A Three-Helix Minibinder on a DUF1653 Domain: Residue Changes at the Interface

The target is a DUF1653 domain-containing protein from Clostridium, and the binder is a 79-residue minibinder.

Target sequence: MREIKYPAIYKHFKNNYYAVMSVSNLKSNKDSCEGCNKLTAYHTELNKNIDIYKKDNKYFHNETSDKTLVLYKALYDDKGIYARPLEMFISKVDKSKYSDAKQEFRFELID
Starting design: MDEREAERIVDVFIDTYNDEKGMDEEDREKISPLAKAIREVNGGDAELFIRLMLRAFREIFGTDEEFEEIVKRRLERLR

Folding the sequences together gives this model.
């Protein structure tokens, strides 16, 4: 599995910029929601808001079966936090659909 | 890093950009959401906040090493 750096800035292949804040992992039986802070994130694939739980600088979720969600914000507006499945965040640009894209990956780290 | 310190850091970036390049209303409107997003993702770490702000300014506003040197000097004087 490819690792992603965070917190960090990424450029989307359509030339918009985003800040990745962390990842959220699917809740296990060892995780407890007791004492957690809760935030809302928009799930980009389900097109709906979901709850994300935070404790001790770690995030987890339980409303979807995604193993790992990337949590990020746009730098160009204040529309909240997005959640995108990790495998989709790290995926390559579909060059058959976007033949003029210069980037290999849909999101590339600005380092 | 508390809210006051974050605001002072952002003000240094704004003032430096205005001094070096001149800032219009469109630029000002772009900086607000950018700074807010970077504050939210850094978890209160001032050094990380500054580093990400410098990178964002370079990528989005085309700032150079001279701009970054000026910002760093101005921020040191605040401490």
């Amino acid at each position: 599995m490819r690792e992603i750096k965070y917190p960090a800035i990424y450029k989307h292949f359509k030339n918009n910029y985003y800040a990745v804040m962390s990842v959220s992992n699917l809740k296990s039986n060892k995780d407890s929601c007791e004492g957690c802070n809760k935030l809302t994130a928009y799930h980009t694939e389900l097109n709906k808001n979901i709850d994300i739980y935070k404790k001790d600088n770690k995030y987890f979720h339980n409303e979807t079966s995604d193993k790992t969600l990337v949590l990020y914000k746009a730098l160009y507006d204040d529309k909240g936090i997005y959640a995108r499945p990790l495998e989709m965040f790290i995926s390559k640009v579909d060059k058959s659909k976007y033949s003029d894209a210069k980037q290999e990956f849909r999101f590339e780290l600005i380092d | 890093m508390d809210e006051r310190e974050a605001e002072r850091i952002v003000d240094v970036f704004i003032d430096t950009y205005n001094d070096e390049k001149g800032m219009d209303e469109e630029d000002r409107e772009k900086i607000s959401p950018l700074a807010k997003a970077i504050r939210e993702v850094n978890g209160g770490d001032a050094e990380l906040f500054i580093r990400l702000m410098l990178r964002a300014f370079r990528e989005i506003f085309g700032t150079d090493e001279e701009f970054e040197e000026i910002v760093k000097r101005r921020l040191e004087r605040l401490r």

All the structures described here, and every effect on binding, are computed by a structure prediction model; no experiment has tested them.

The target site combines a greasy patch with a charged rim. Ile9, Ala19 and Met21 lie on strands, beside Pro7 and the ring of Tyr17. Lys73 leads into a loop running through Leu75, Tyr76, Asp77 and Asp78, while Ile110 and Asp111 close the far edge. The binder covers this surface with helices 2 and 3. In helix 2, Val41 packs among Pro7, Ala19, Val20 and Met21, while Lys36 and Glu40 form salt bridges with Asp78 and Lys73. In helix 3, Leu52 meets Ile9, and Glu59 and Ile60 meet Tyr17. The starting design is the first reference.

1. The first candidate carries Pro33→Phe in helix 2. Pro33 rests against target residues Tyr76 and Asp77. Predicted binding is essentially unchanged, and the reference stays. Phe33 keeps both contacts and adds Asp78, but the larger ring brings no computed gain.

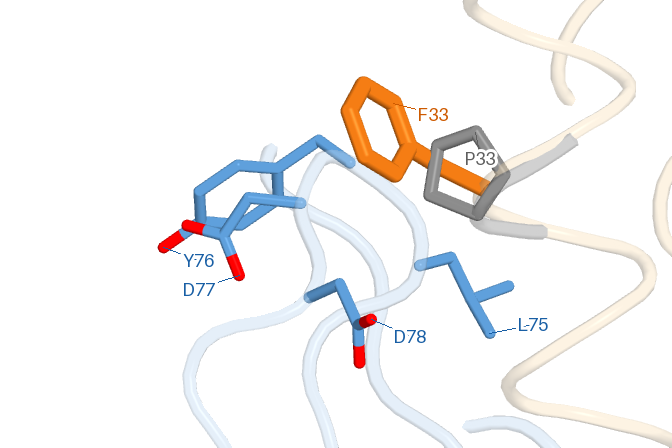
Close-up of Pro33→Phe, with the old side chain gray, the new one orange and target residues Leu75, Tyr76, Asp77 and Asp78 blue. Each close-up shows one of several predicted models, with close polar atoms joined by dashes; the description keeps to bonds found in a majority of the models.

2. This candidate pairs Lys36→Tyr with Glu59→Leu. Lys36 forms a salt bridge with target Asp78; Glu59 hydrogen-bonds to Tyr17 and packs against Tyr17 and Ile110. The pair is predicted to bind far more weakly, so neither mutation is kept. The model finds no reliable placement for the new side chains. Both mutations remove a charge, which may contribute, but their effects cannot be separated.

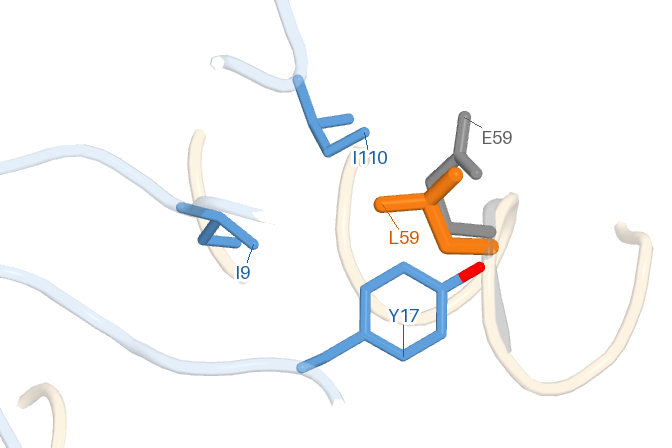
Close-up of Glu59→Leu, laid onto the earlier design's pose, with target residues Ile9, Tyr17 and Ile110.

3. Three mutations come together: Lys36→Glu, Leu48→Val and Ile60→Leu. Before them, Lys36 pairs with target Asp78, Leu48 packs on Pro7 and Ile60 on Tyr17. The candidate is far less likely to bind, by the model, and the reference stands. Val48 and Leu60 keep their contacts, whereas Glu36 has no lasting one. Repulsion between Glu36 and Asp78, both acidic, is a plausible contributor.

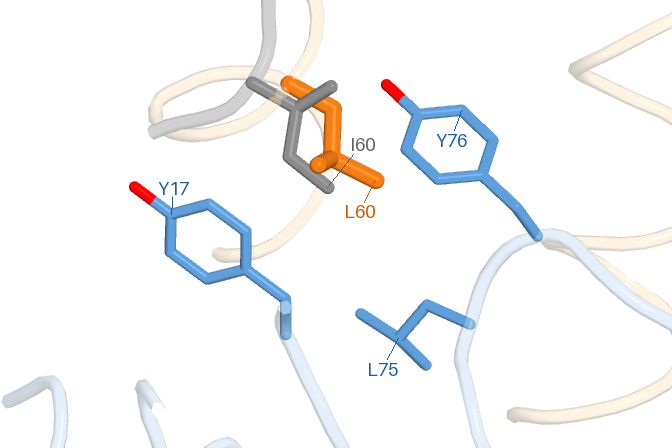
Close-up of Ile60→Leu, with target residues Tyr17, Leu75 and Tyr76.

4. Here Val41→Pro alters the helix 2 residue packed among target residues Pro7, Ala19, Val20 and Met21. The change is computed to be strongly unfavorable and is dropped. Pro41 has no dependable modelled position. Proline cannot make the usual helical backbone hydrogen bond, so it may disturb the helix here.

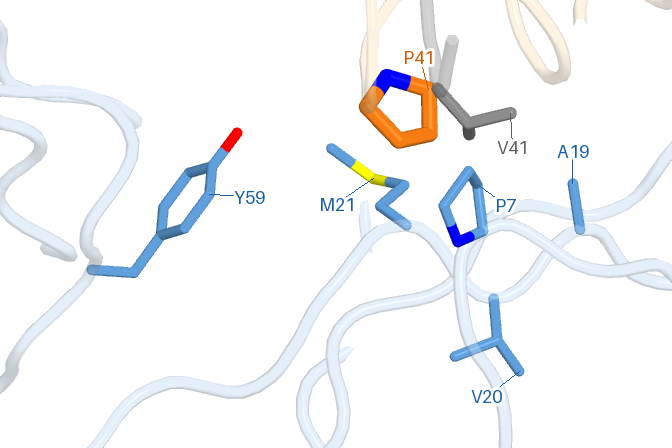
Close-up of Val41→Pro, with target residues Pro7, Ala19, Val20, Met21 and Tyr59.

5. Pro33→Thr is combined with Arg39→Tyr. Pro33 lies against target Tyr76 and Asp77; Arg39 has no steady contact with the target. Predicted binding is greatly improved, and the reference now carries Thr33 and Tyr39. Yet Thr33 touches the same two residues and Tyr39 still touches none. The contacts do not explain the gain, nor show which mutation supplies it.

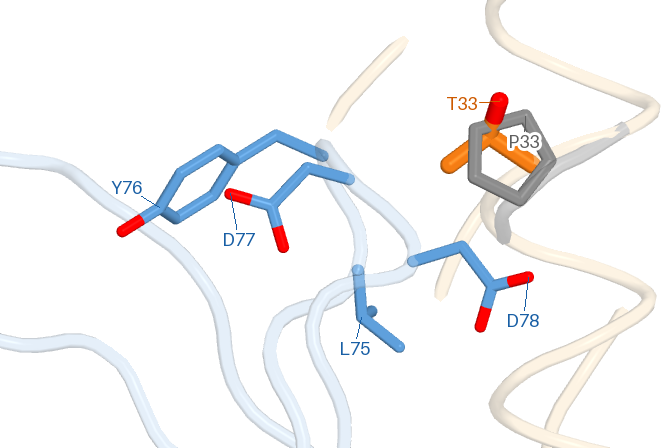
Close-up of Pro33→Thr, with target residues Leu75, Tyr76, Asp77 and Asp78.

6. Arg55→Phe replaces a helix 3 side chain that packs on target Asp111. The candidate is predicted to bind much more weakly, and Arg55 remains. Phe55 cannot be placed with confidence. A bulky, rigid ring may fit this edge poorly, though the contacts do not establish that.

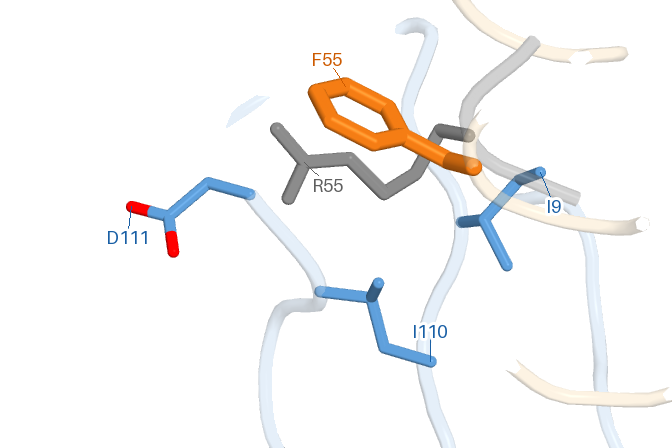
Close-up of Arg55→Phe, with target residues Ile9, Ile110 and Asp111.

7. Thr33→Arg puts a long, charged side chain where Thr33 packs on target Tyr76 and Asp77. Predicted binding is greatly reduced, and the reference keeps Thr33. Arg33 only grazes Leu75 and Tyr76. Its length and charge may prevent the close packing available to the smaller threonine.

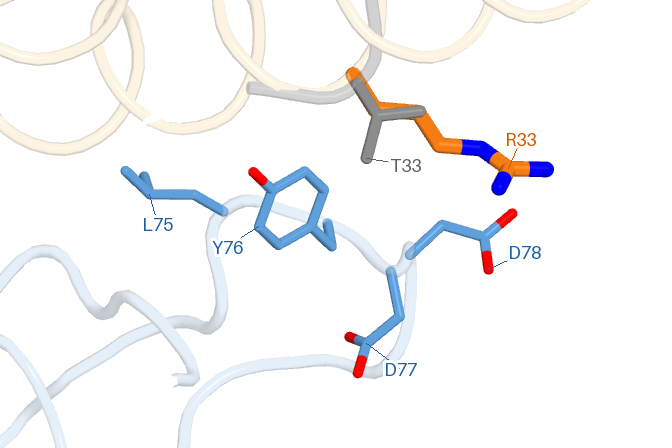
Close-up of Thr33→Arg, with target residues Leu75, Tyr76, Asp77 and Asp78.

8. Ile38→Leu exchanges one greasy side chain for another of equal size but different branching. Ile38 packs on target Leu75. The mutation is computed to be favorable, and Leu38 joins the reference. Leu38 holds Leu75 and also reaches Ile9, although Ala37 gives up its contact with Lys73. The added greasy contact probably helps.

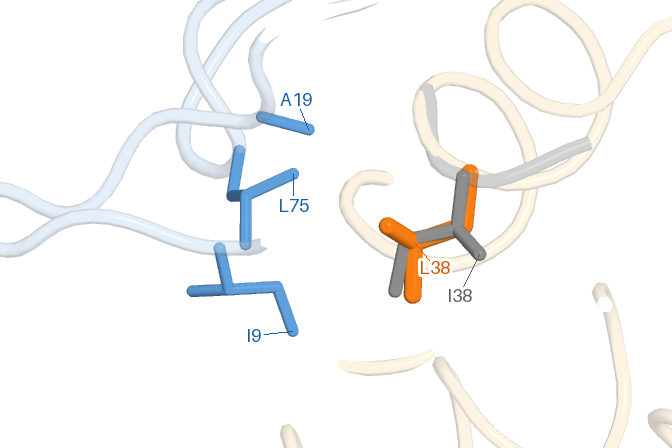
Close-up of Ile38→Leu, with target residues Ile9, Ala19 and Leu75.

9. This candidate joins Ala35→Gly, Lys36→Arg and Glu40→Val. Ala35 has no steady target contact; Lys36 pairs with Asp78, and Glu40 with Lys73. The trio is predicted to bind more weakly and is set aside. Arg36 preserves its salt bridge, but Val40 can only pack on Lys73. Losing that opposite-charge pairing may account for some of the drop.

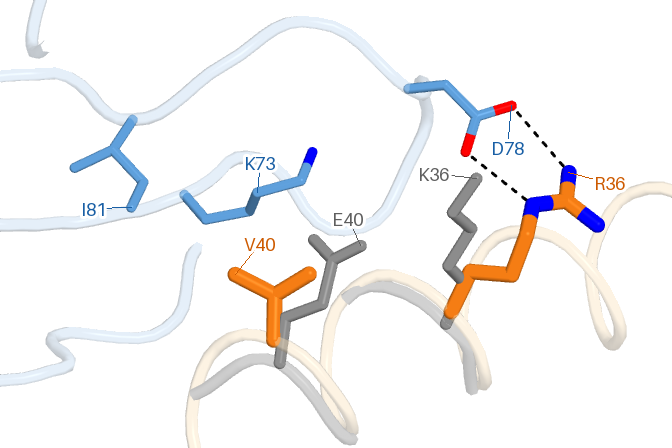
Close-up of Glu40→Val and Lys36→Arg, with target residues Lys73, Asp78 and Ile81.

10. Ala56→Asp and Ile60→Asn both fall in helix 3. Ala56 lies at the margin of target Ile9, while Ile60 packs on Tyr17. Together they are far less likely to bind, by the model, and the reference is retained. Neither new residue has a trustworthy pose. Both mutations bring polarity towards a greasy surface, a likely but unseparated cause.

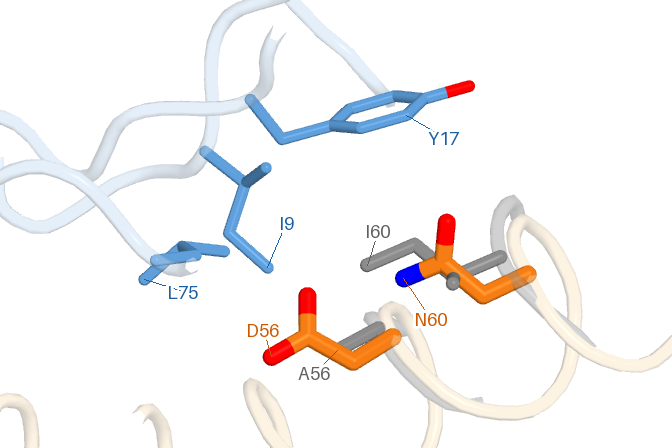
Close-up of Ile60→Asn and Ala56→Asp, laid onto the earlier design's pose, with target residues Ile9, Tyr17 and Leu75.

11. Leu38→Val shortens the side chain that packs on target Ile9 and Leu75. Predicted binding falls steeply, so Leu38 stays. Val38 loses Ile9 and keeps only a marginal touch on Leu75. Valine is probably too short to fill the space between them.

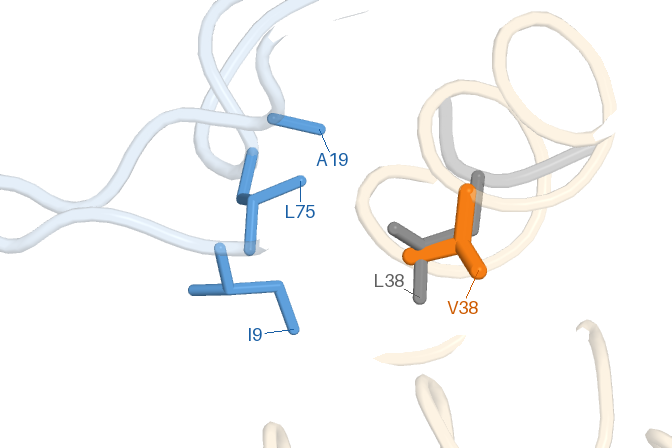
Close-up of Leu38→Val, with target residues Ile9, Ala19 and Leu75.

12. Thr33→Arg returns, now with Ile60→Leu. Thr33 packs on target Tyr76 and Asp77, and Ile60 on Tyr17. The combination is computed to be strongly unfavorable; neither mutation is adopted. No confident placement emerges for either residue. Arginine's bulk and charge may again be a burden, but the share due to Leu60 is unknown.

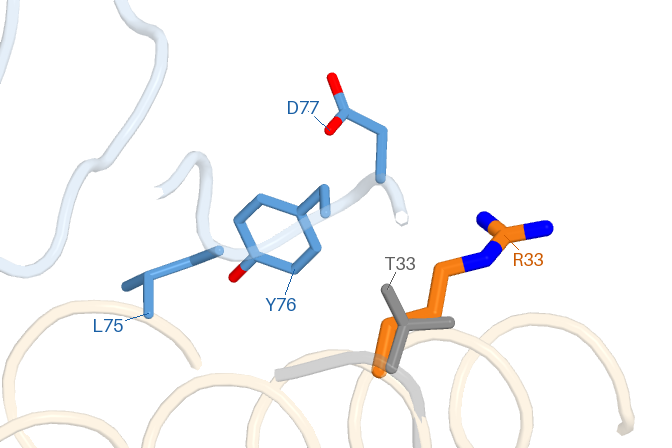
Close-up of Thr33→Arg, with target residues Leu75, Tyr76 and Asp77.

13. Glu40→Gln removes a charge while nearly preserving size. Glu40 packs on target Lys73 and forms a salt bridge with it, despite lying near the like-charged Asp78. The candidate is predicted to bind far more weakly, and Glu40 is kept. Gln40 still packs on Lys73 and hydrogen-bonds to it, but the salt bridge is gone, as is one between Arg55 and Asp111. The lost charge is the likely reason.

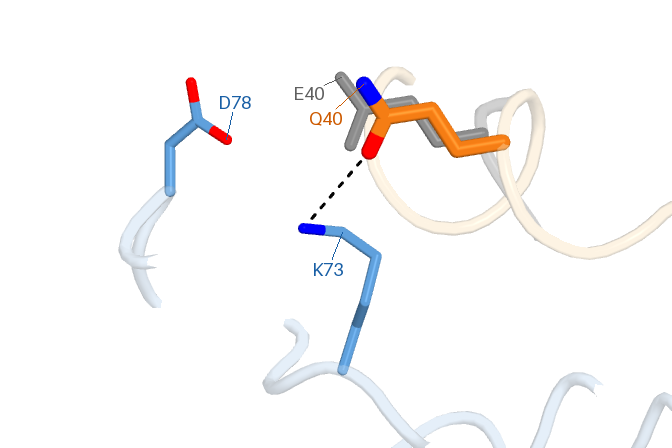
Close-up of Glu40→Gln, with target residues Lys73 and Asp78.

14. Glu40→Gln is tried again beside Leu52→Trp and Glu59→Asp. Glu40 pairs with target Lys73, Leu52 packs on Ile9, and Glu59 hydrogen-bonds to Tyr17. Predicted binding is sharply reduced, leaving the reference as it was. None of the three new side chains settles reliably. Losing the charge at position 40 may contribute; the other two effects cannot be isolated.

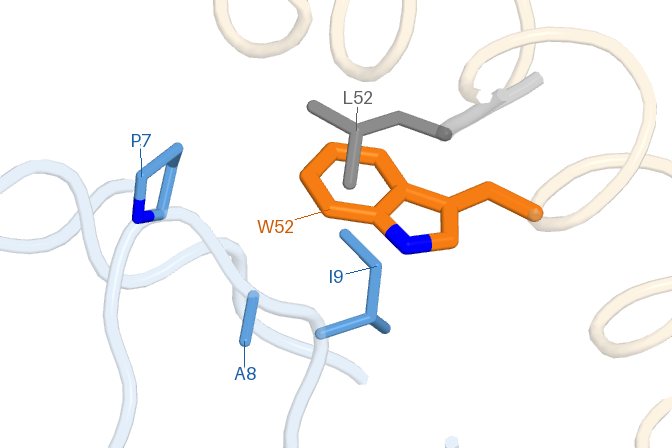
Close-up of Leu52→Trp, with target residues Pro7, Ala8 and Ile9.

15. The mutations are Ala37→Trp, Val41→Tyr and Arg55→Ile. Ala37 packs on target Leu75, Val41 on Ala19, Met21 and Lys73, and Arg55 on Ile9, Ile110 and Asp111, with a salt bridge to Asp111. This candidate is much less likely to bind, by the model, and is not carried forward. All three placements are uncertain. Two large rings may overcrowd helix 2, though the trio hides individual effects.

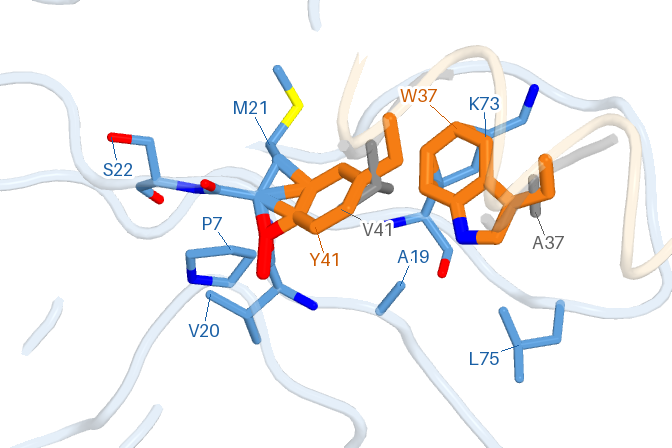
Close-up of Val41→Tyr and Ala37→Trp, with target residues Pro7, Ala19, Val20, Met21, Ser22, Lys73 and Leu75.

16. Glu26→Arg, Gly43→Glu and Arg55→Ile are combined. Residues 26 and 43 have no steady target contact, while Arg55 packs on Ile9, Ile110 and Asp111 and pairs with Asp111. The candidate is predicted to bind more tightly, and all three mutations enter the reference. Glu43 forms a salt bridge with Lys54, Ile55 retains the packing, and the Arg58 side chain hydrogen-bonds to the backbone of Asp111. The new charge pairing may help, but credit remains shared.

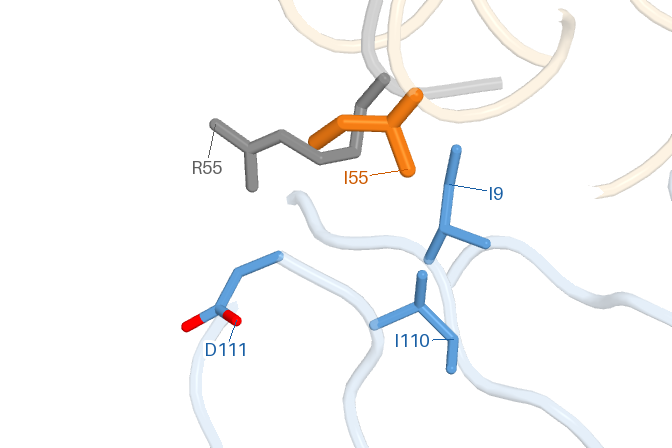
Close-up of Arg55→Ile, with target residues Ile9, Ile110 and Asp111.

17. Leu34→Ile accompanies Ala35→Gly. Leu34 packs on target Leu75; Ala35 makes no steady contact. Predicted binding holds level, and the reference is not replaced. Ile34 still packs on Leu75 and Gly35 still touches nothing, consistent with the flat result.

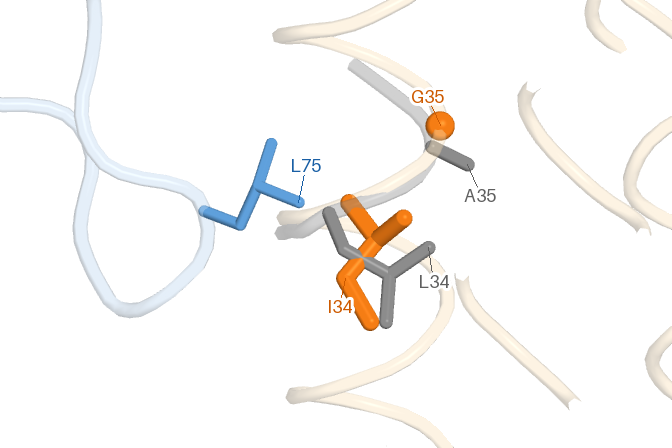
Close-up of Leu34→Ile and Ala35→Gly, with target residue Leu75.

18. Glu20→Leu and Lys21→Tyr change helix 1, away from the target, while Lys36→Arg changes the partner of Asp78. The trio is computed to be neutral, so the reference continues. Arg36 keeps the salt bridge without the packing, and Glu43 gains a hydrogen bond to Tyr59. Preserving the positive charge may explain why little changes.

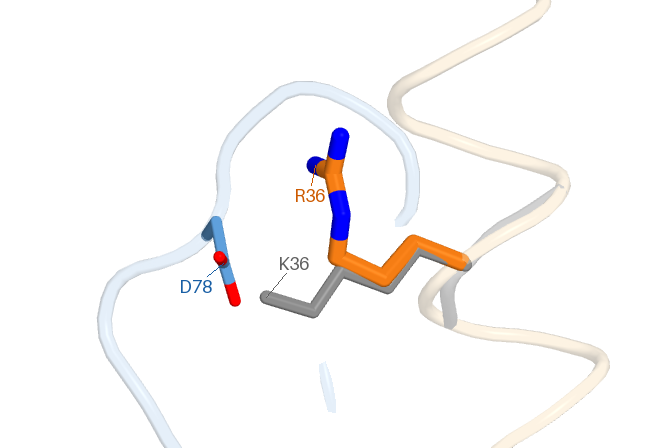
Close-up of Lys36→Arg, with target residue Asp78.

19. Leu34→Ile now stands alone, at the residue packed on target Leu75. Predicted binding is again about the same, and Leu34 stays. Ile34 makes the same contact, as expected for two greasy side chains of equal size.

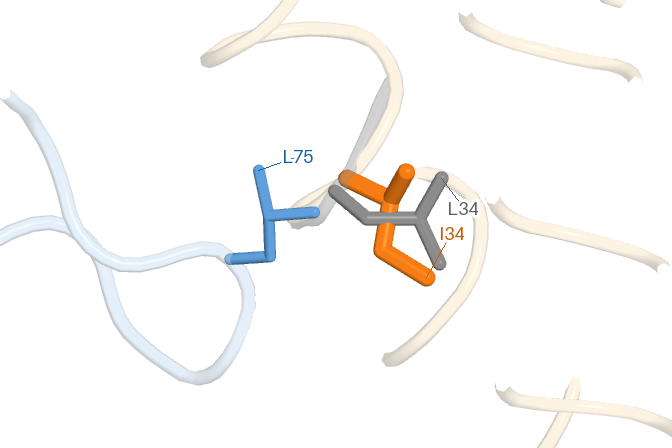
Close-up of Leu34→Ile, with target residue Leu75.

The best design is therefore the reference set by candidate 16, carrying Arg26, Thr33, Leu38, Tyr39, Glu43 and Ile55. It is predicted to bind far more tightly than the starting design.

Final design: MDEREAERIVDVFIDTYNDEKGMDERDREKISTLAKALYEVNEGDAELFIRLMLIAFREIFGTDEEFEEIVKRRLERLR

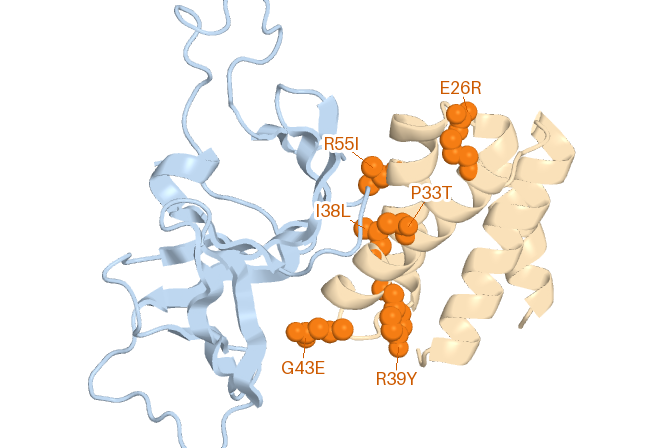
The whole final complex, with the target pale blue, the binder pale orange and the side chains that differ from the start shown as orange spheres.

What this target wants, as far as the predictions favor, is a greasy center with matched charges around it. Position 38 calls for leucine, long enough to reach both Ile9 and Leu75; isoleucine and valine do less well. Position 34 accepts leucine or isoleucine against Leu75. Val41, Leu52 and Ile60 supply further greasy contacts. Proline at 41 is unfavorable, while tyrosine at 41, tryptophan at 52 and asparagine or leucine at 60 appear only in losing combinations.

Position 40 needs a negative charge facing Lys73, since glutamine fails even with a hydrogen bond in place. Position 36 suits a positive charge facing Asp78: arginine is tolerated in one combination, whereas glutamate and tyrosine occur in poor ones. Glu43 opposite Lys54 and Glu59 beside Tyr17 look useful, but neither is isolated.

Position 33 favors a compact side chain over arginine, although threonine's benefit is tied to Tyr39. At 55, isoleucine belongs to one improved combination and one poor one, while phenylalanine alone is unfavorable. The main things to avoid are like charges near Asp78, lost charge opposite Lys73, and side chains too short or too bulky for the greasy center.